# Side-chain substitutions in a minibinder against GhoS

The starting design was an 89-residue helical minibinder modelled against the endoribonuclease GhoS from Enterobacterales.

Target sequence: MSQSAIACYVVTFSYPQADLAENAKLNNQLMLEGFATTVADSDGIPHELGPNSYAITSLQDKSDVERLAQALGKVALGQEPEVEAVLRDEYFTQLWAARNPSKGRS

Starting design: SPFSFREYLLRLLRVVEASGDPQALIVAHRALRIAMLWEQGQLPEEEARRQFAGVLRRARALSAPVRRVLEEFVRDFRGYMARKRRARQ

Predicted complex (target, then binder):
Amino acid sequence: MSQSAIACYVVTFSYPQADLAENAKLNNQLMLEGFATTVADSDGIPHELGPNSYAITSLQDKSDVERLAQALGKVALGQEPEVEAVLRDEYFTQLWAARNPSKGRS
Amino acid sequence: SPFSFREYLLRLLRVVEASGDPQALIVAHRALRIAMLWEQGQLPEEEARRQFAGVLRRARALSAPVRRVLEEFVRDFRGYMARKRRARQ
Repeated sequence: MSQSAIACYVVTFSYPQADLAENAKLNNQLMLEGFATTVADSDGIPHELGPNSYAITSLQDKSDVERLAQALGKVALGQEPEVEAVLRDEYFTQLWAARNPSKGRS
Repeated sequence: SPFSFREYLLRLLRVVEASGDPQALIVAHRALRIAMLWEQGQLPEEEARRQFAGVLRRARALSAPVRRVLEEFVRDFRGYMARKRRARQ
């Protein structure tokens, strides 16, 4: 994998409405393609992701990962969801900043 | 000619985007992921070859430009895996 760095992304989906069957179908499509519902931090500790977030390790960049997620969403939901992929380290930085806002201000 | 993963990645992205077919993008991603997992030592060669066969079956339903690049990629990557195996001897 000579030119691209392998990276882990956390991908968050946003779509206006879906019933339980559509949500299960999206989950199944994502899991089949290597998305996971947990992500490990820098200490190797797994964290459960929220109901609309998944992790994937990929050779591709952020925009390619987002296009994949959009395609899977379109197949599963019948509509193209909005998606945002962030690098794993960015995800944890944002998560910890949100949990500790007084520390982040110092 | 020598195998170039970067050249195949660029070719796949171009034909997939031109097709506008979300299934083409999904199948191309699957093929690239199999290659990545094998290169990282996380997927045995026998299993990678089995999963590549699945990619080729799914590729039959895709447009000819996408199917052709996928078939070439899988063929050349299988050759690359075999060459790497021989080099270990």

Every structure and effect on binding described here was computed, not measured.

The binder's second helix made most of the interface. Its Pro22, Leu25, Ile26 and His29 lay along the target helix bearing Arg67, Leu68, Ala71 and Leu72. Farther along, Arg33 hydrogen-bonded to the backbone of target Thr57, while Met36 and Gln40 met target Ile6. Binder Arg30 and the third helix's Arg58 formed salt bridges with target Glu33. From the first helix, Phe5, Arg6 and Leu13 reached the target's N-terminus, Leu59 and Asp64.

Each design was compared with the baseline, the best design up to that point.

## 1. Leucine in place of Met36

With leucine in place of Met36, the interface was predicted to be less stable. Methionine had rested against target Ile6, Thr57, Ser58 and Leu59. The variant could not be placed reliably, but a shorter, branched side chain may follow that surface less well than a flexible one.

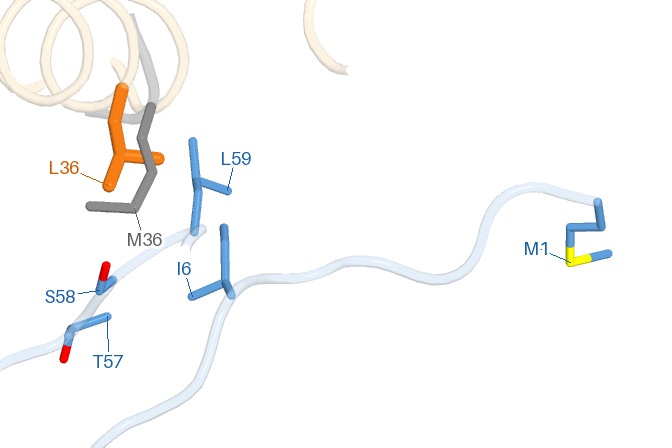
Leucine in place of Met36, with the old side chain gray, the new one orange and target residues, including Ile6, Thr57, Ser58 and Leu59, blue. These views use one predicted model apiece and draw its polar contacts as dashes; the text counts only contacts that most of the models share.

## 2. Asparagine in place of Arg33

With asparagine in place of Arg33, predicted binding was greatly reduced. Arginine had lain against target Gly34 and hydrogen-bonded to the Thr57 backbone. Asparagine also donates hydrogen bonds but probably lacked the reach, although the variant's position was too uncertain to confirm this.

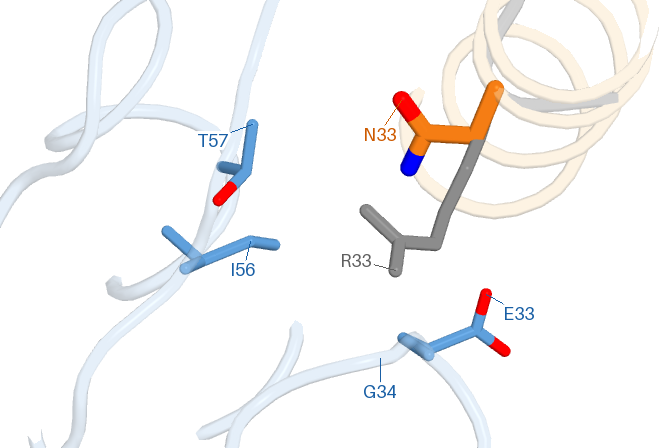
Asparagine in place of Arg33, overlaid on the baseline pose near target Gly34 and Thr57.

## 3. Proline in place of Arg30

Against the baseline, the design with proline in place of Arg30 lost heavily on predicted affinity. No dependable binding mode emerged. Proline cannot replace the salt bridge to target Glu33, and it also lacks the backbone hydrogen that a helix relies on, so either effect could have contributed.

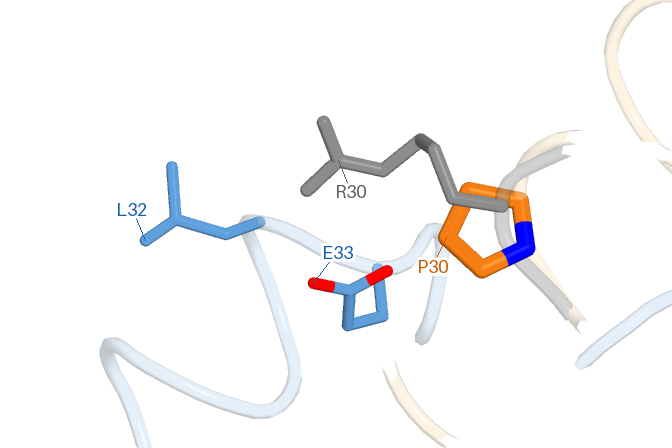
Proline in place of Arg30, overlaid on the baseline pose beside target Leu32 and Glu33.

## 4. Leucine in place of Ile26

The modelled interface with leucine in place of Ile26 was far less stable. Isoleucine had nestled among target Glu33, Ala71 and Leu72, whereas the variant had no well-defined placement. Since these side chains are isomers, the site appeared sensitive to shape as well as hydrophobicity.

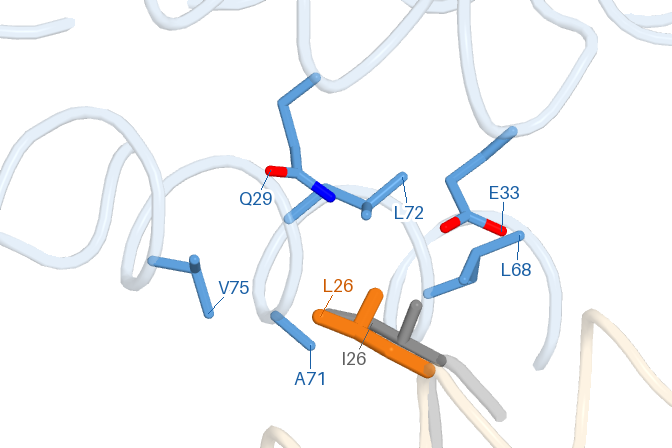
Leucine in place of Ile26, near target Glu33, Ala71, Leu72 and Val75.

## 5. Histidine in place of Arg33

With histidine in place of Arg33, binding was expected to be much weaker. The arrangement of the complex became uncertain. Like asparagine, histidine is shorter than arginine and usually uncharged, so it probably could not sustain the hydrogen bond to the backbone of target Thr57. The starting design remained the baseline.

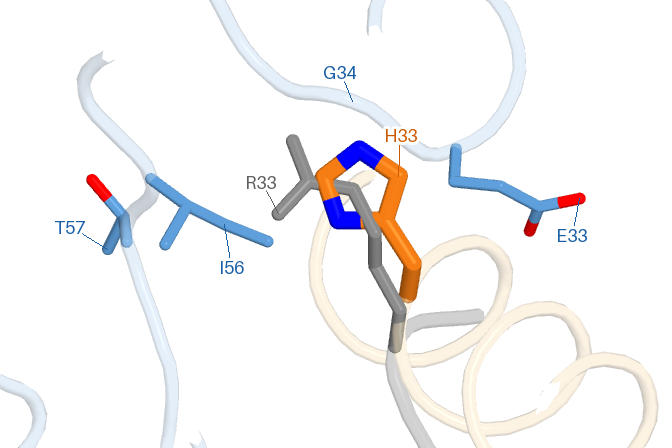
Histidine in place of Arg33, with target Glu33, Gly34, Ile56 and Thr57.

## 6. Phenylalanine in place of Leu9

The design with phenylalanine in place of Leu9 beat the baseline on predicted affinity and was carried forward. Leucine had only grazed target Ser4, while the ring settled against target Gln60. Elsewhere, binder Pro22 gained contact with target Val75, binder Phe5 left target Met1, and binder His29 lost its hydrogen bond to the backbone of target Glu33. The benefit may therefore have involved a small reseating of the binder.

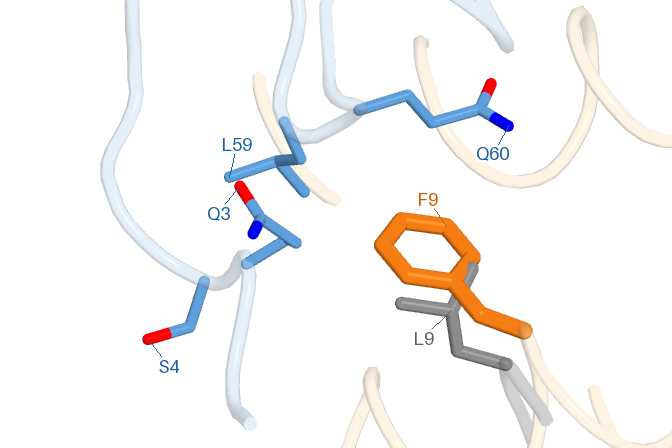
Phenylalanine in place of Leu9, with target Gln3, Ser4, Leu59 and Gln60.

## 7. Histidine in place of Arg33, alongside Phe9

On the new baseline, histidine in place of Arg33 again left the predicted interface far less stable. Arginine had still been engaging target Gly34 and Thr57, and without it the binder could not be positioned with confidence. Phe9 evidently did not compensate.

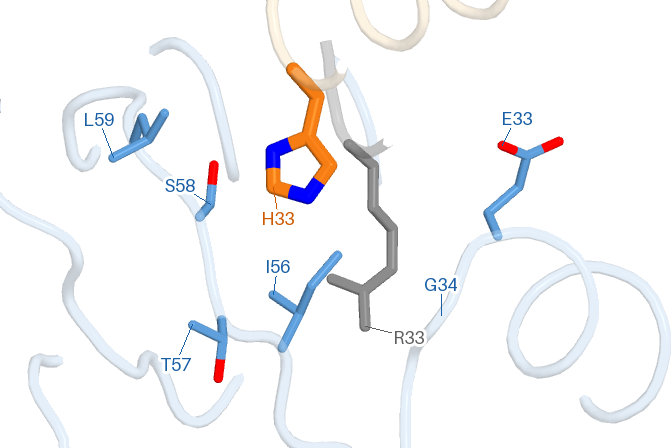
Histidine in place of Arg33, near target Gly34, Thr57, Ser58 and Leu59.

## 8. Arginine in place of Leu10

With arginine in place of Leu10, computed binding was greatly enhanced, and this design became the baseline. Leucine had made no consistent contact with the target, but arginine formed a salt bridge with target Asp61. Binder His29 also came against target Asp64, and binder Glu17 drew near that same like-charged residue. The new ion pair plausibly outweighed any repulsion.

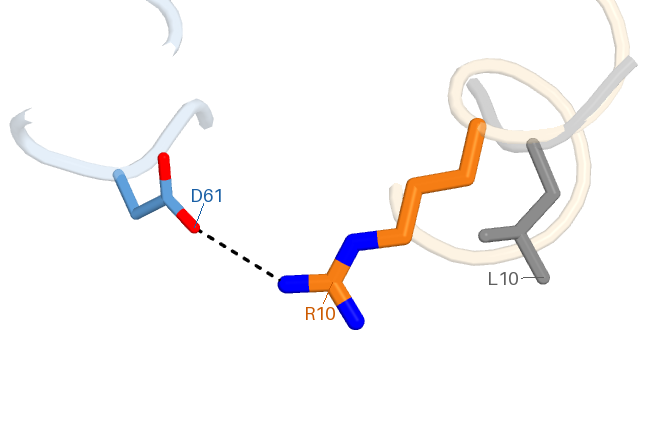
Arginine in place of Leu10, with target Asp61.

## 9. Valine in place of Phe9

Against the baseline, the design with valine in place of Phe9 won on predicted affinity, so Val9 was carried forward with Arg10. Valine only brushed target Gln60, where the ring had packed, and the contacts did not explain the gain. With both a larger and a smaller residue bringing improvements here, neither bulk nor packing against Gln60 seemed decisive.

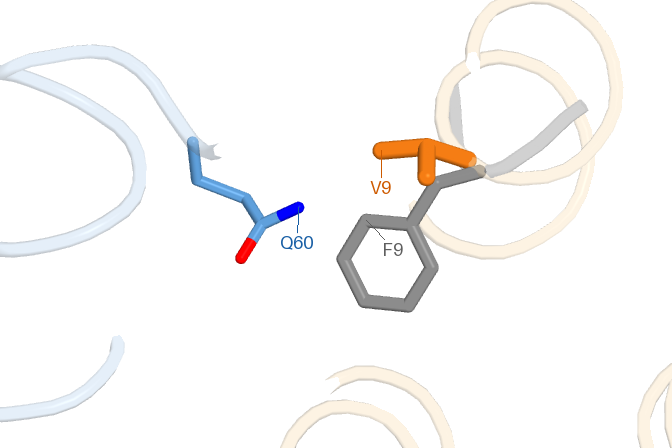
Valine in place of Phe9, with target Gln60.

## 10. Asparagine in place of Ile26

The interface with asparagine in place of Ile26 was predicted to be much less stable. Isoleucine had been contacting target Glu33, Ala71, Leu72 and Val75. The variant gave no trustworthy geometry, but burying an amide against this largely nonpolar patch would probably cost hydrogen bonds to water with little in return.

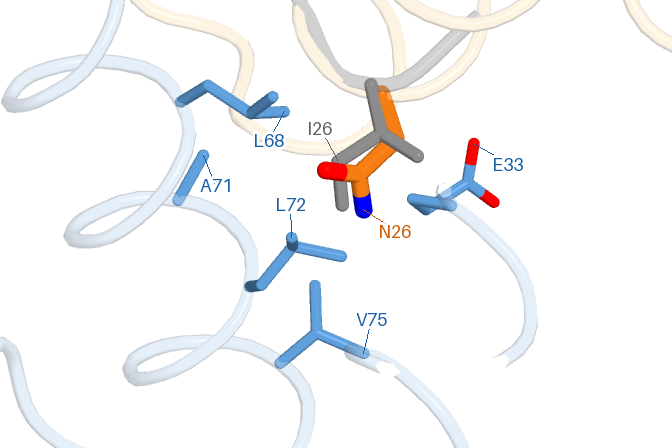
Asparagine in place of Ile26, overlaid on the baseline pose near target Glu33, Ala71, Leu72 and Val75.

## 11. Leucine in place of Phe5

With leucine in place of Phe5, predicted binding fell sharply. The ring had leaned on Leu59 in a target loop, which the replacement scarcely reached. Both side chains are hydrophobic, so the longer, broader aromatic group was probably what mattered.

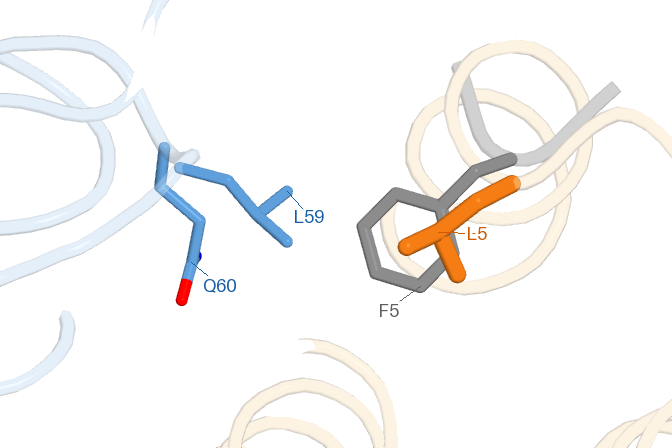
Leucine in place of Phe5, with target Leu59 and Gln60.

## 12. Serine in place of Leu13

The design with serine in place of Leu13 fell far behind the baseline on predicted affinity. Serine hydrogen-bonded to target Asp64, which leucine had only skimmed, and binder His29 regained its bond to the backbone of target Glu33. However, binder Leu25 and Ile26 lost contact with target Ala71 and Glu33, respectively. Leu13 may have mattered mainly by supporting the binder's own helix packing.

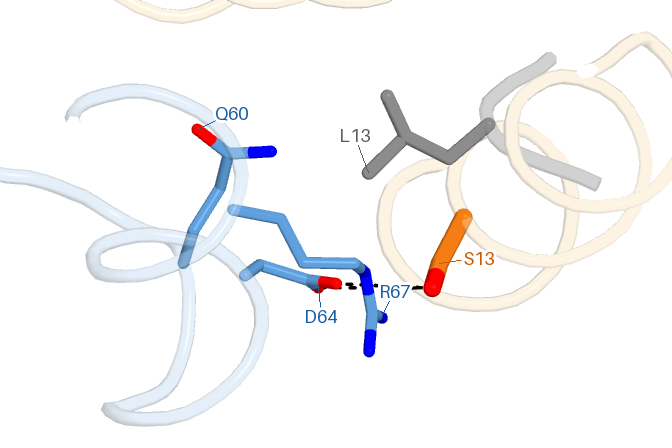
Serine in place of Leu13, with target Gln60, Asp64 and Arg67.

## 13. Alanine in place of Leu25

With alanine in place of Leu25, the modelled interface was far less stable. Leucine had covered target Arg67 and Ala71, whereas the methyl group made only glancing contact with target Leu68 and Ala71. Binder His29 traded target Asp64 for Glu33, and binder Ile26 lost target Val75. Removing nonpolar bulk apparently loosened the fit along the target helix.

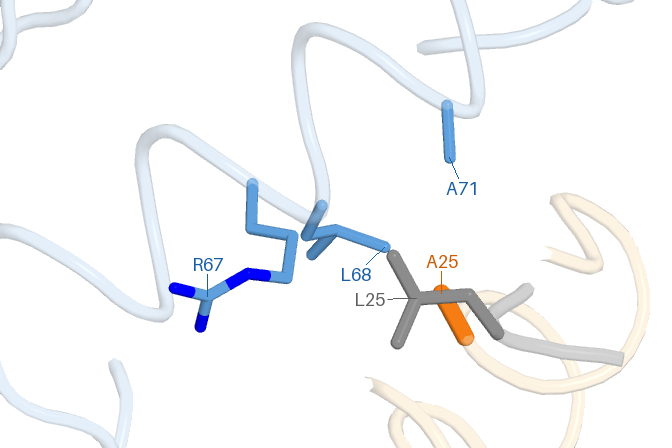
Alanine in place of Leu25, with target Arg67, Leu68 and Ala71.

## 14. Tryptophan in place of His29

With tryptophan in place of His29, binding was predicted to be greatly reduced. Histidine had sat against target Asp64 and Leu68; the indole kept Leu68 and reached Ser58 and Gln60. Meanwhile, binder Arg33 lost its hydrogen bond to target Thr57, and binder Ile26 and Met36 parted from target Glu33 and Ile6, respectively. The larger ring may have wedged its neighbours away from their partners.

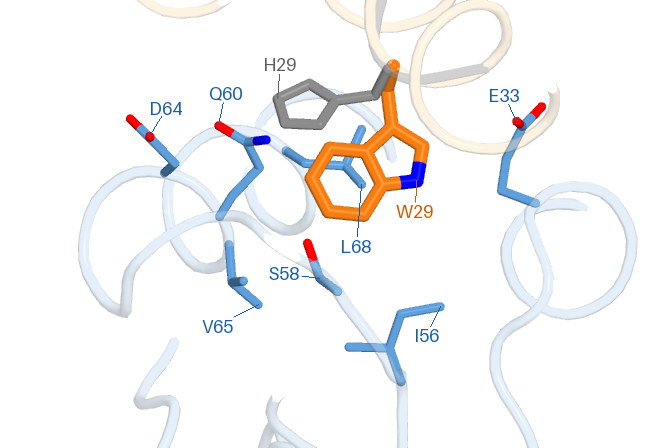
Tryptophan in place of His29, near target Ser58, Gln60, Asp64 and Leu68.

## 15. Methionine in place of Gln40

Against the baseline, the design with methionine in place of Gln40 roughly tied on predicted affinity and was not kept. Either side chain rested on target Ile6, but with Met40 present, binder Met36 lost its own contact there. Any hydrophobic gain may thus have been cancelled.

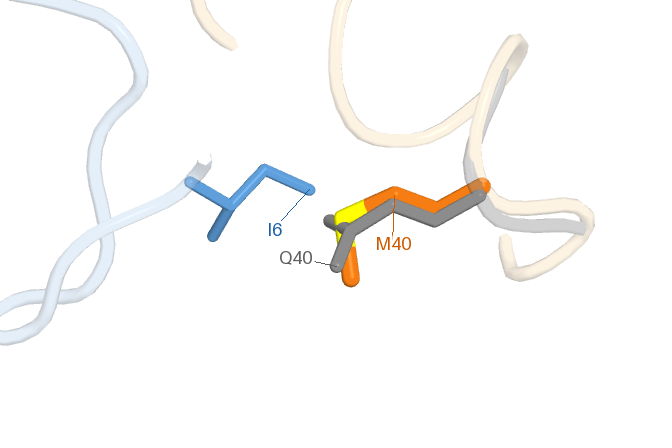
Methionine in place of Gln40, with target Ile6.

## 16. Arginine in place of Glu17

The computed interface with arginine in place of Glu17 was much less stable. Glutamate had packed against target Arg67 and formed a salt bridge with it, while lying near target Asp64. Arginine reversed this, pairing with Asp64 and bringing positive charge beside Arg67. Despite some new contacts elsewhere, binder Ile26 lost target Glu33 and Val75, suggesting that the pairing with Arg67 better supported the central packing.

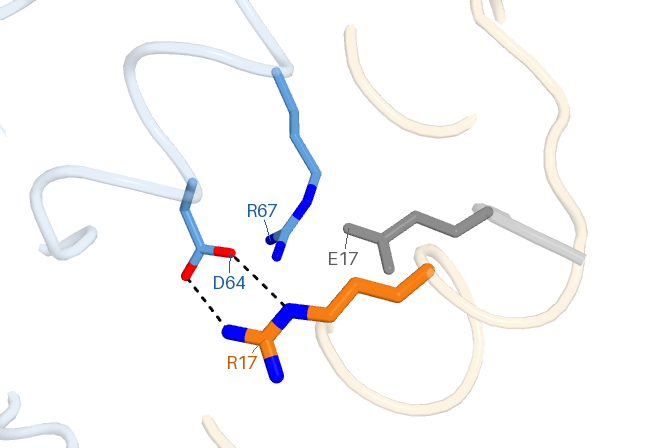
Arginine in place of Glu17, with target Asp64 and Arg67.

## 17. Phenylalanine in place of His29

With phenylalanine in place of His29, predicted binding was reduced. The new ring kept target Asp64 and Leu68 and added Gln60, so lost contacts were not the explanation. Together with the tryptophan result, this suggested that a compact, polar ring best suited this partly charged site.

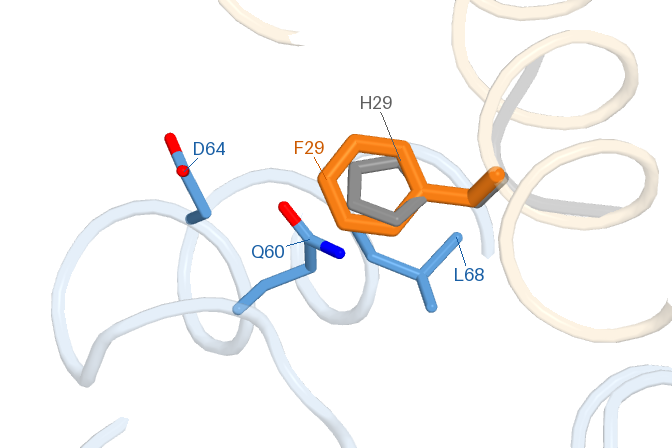
Phenylalanine in place of His29, with target Gln60, Asp64 and Leu68.

## The best design and what GhoS wants from a binder

Design 9 ranked highest, far above the start in predicted binding. It carried valine in place of Leu9 and arginine in place of Leu10, and its interface was modelled with confidence.

Final design: SPFSFREYVRRLLRVVEASGDPQALIVAHRALRIAMLWEQGQLPEEEARRQFAGVLRRARALSAPVRRVLEEFVRDFRGYMARKRRARQ

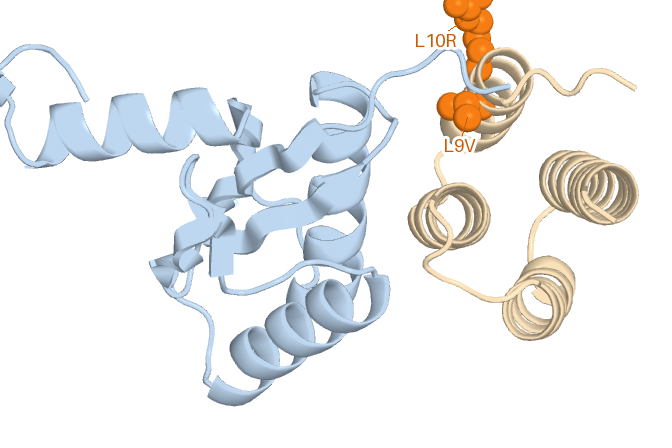
The final complex, with the target pale blue, the binder pale orange and the substituted Val9 and Arg10 side chains as orange spheres.

The predictions favored keeping the binder's second helix as the core of the interface. That meant nonpolar bulk at Leu25 and the particular shape of Ile26 against the target helix around Ala71, a compact polar ring at His29, and a long Arg33 to reach the backbone of target Thr57. Flexible Met36 was preferred to leucine, while position 40 accepted glutamine or methionine. Binder Arg30 paired with target Glu33, although proline alone could not show how much its charge mattered.

On the first helix, the predictions favored charges matched to the target, with Arg10 facing target Asp61 and Glu17 facing target Arg67. They also favored aromatic Phe5 on target Leu59, hydrophobic Leu13, and valine over phenylalanine at position 9. They argued against shortening the anchoring side chains, putting proline within the second helix, making position 26 polar, enlarging position 29 or reversing the charge at position 17.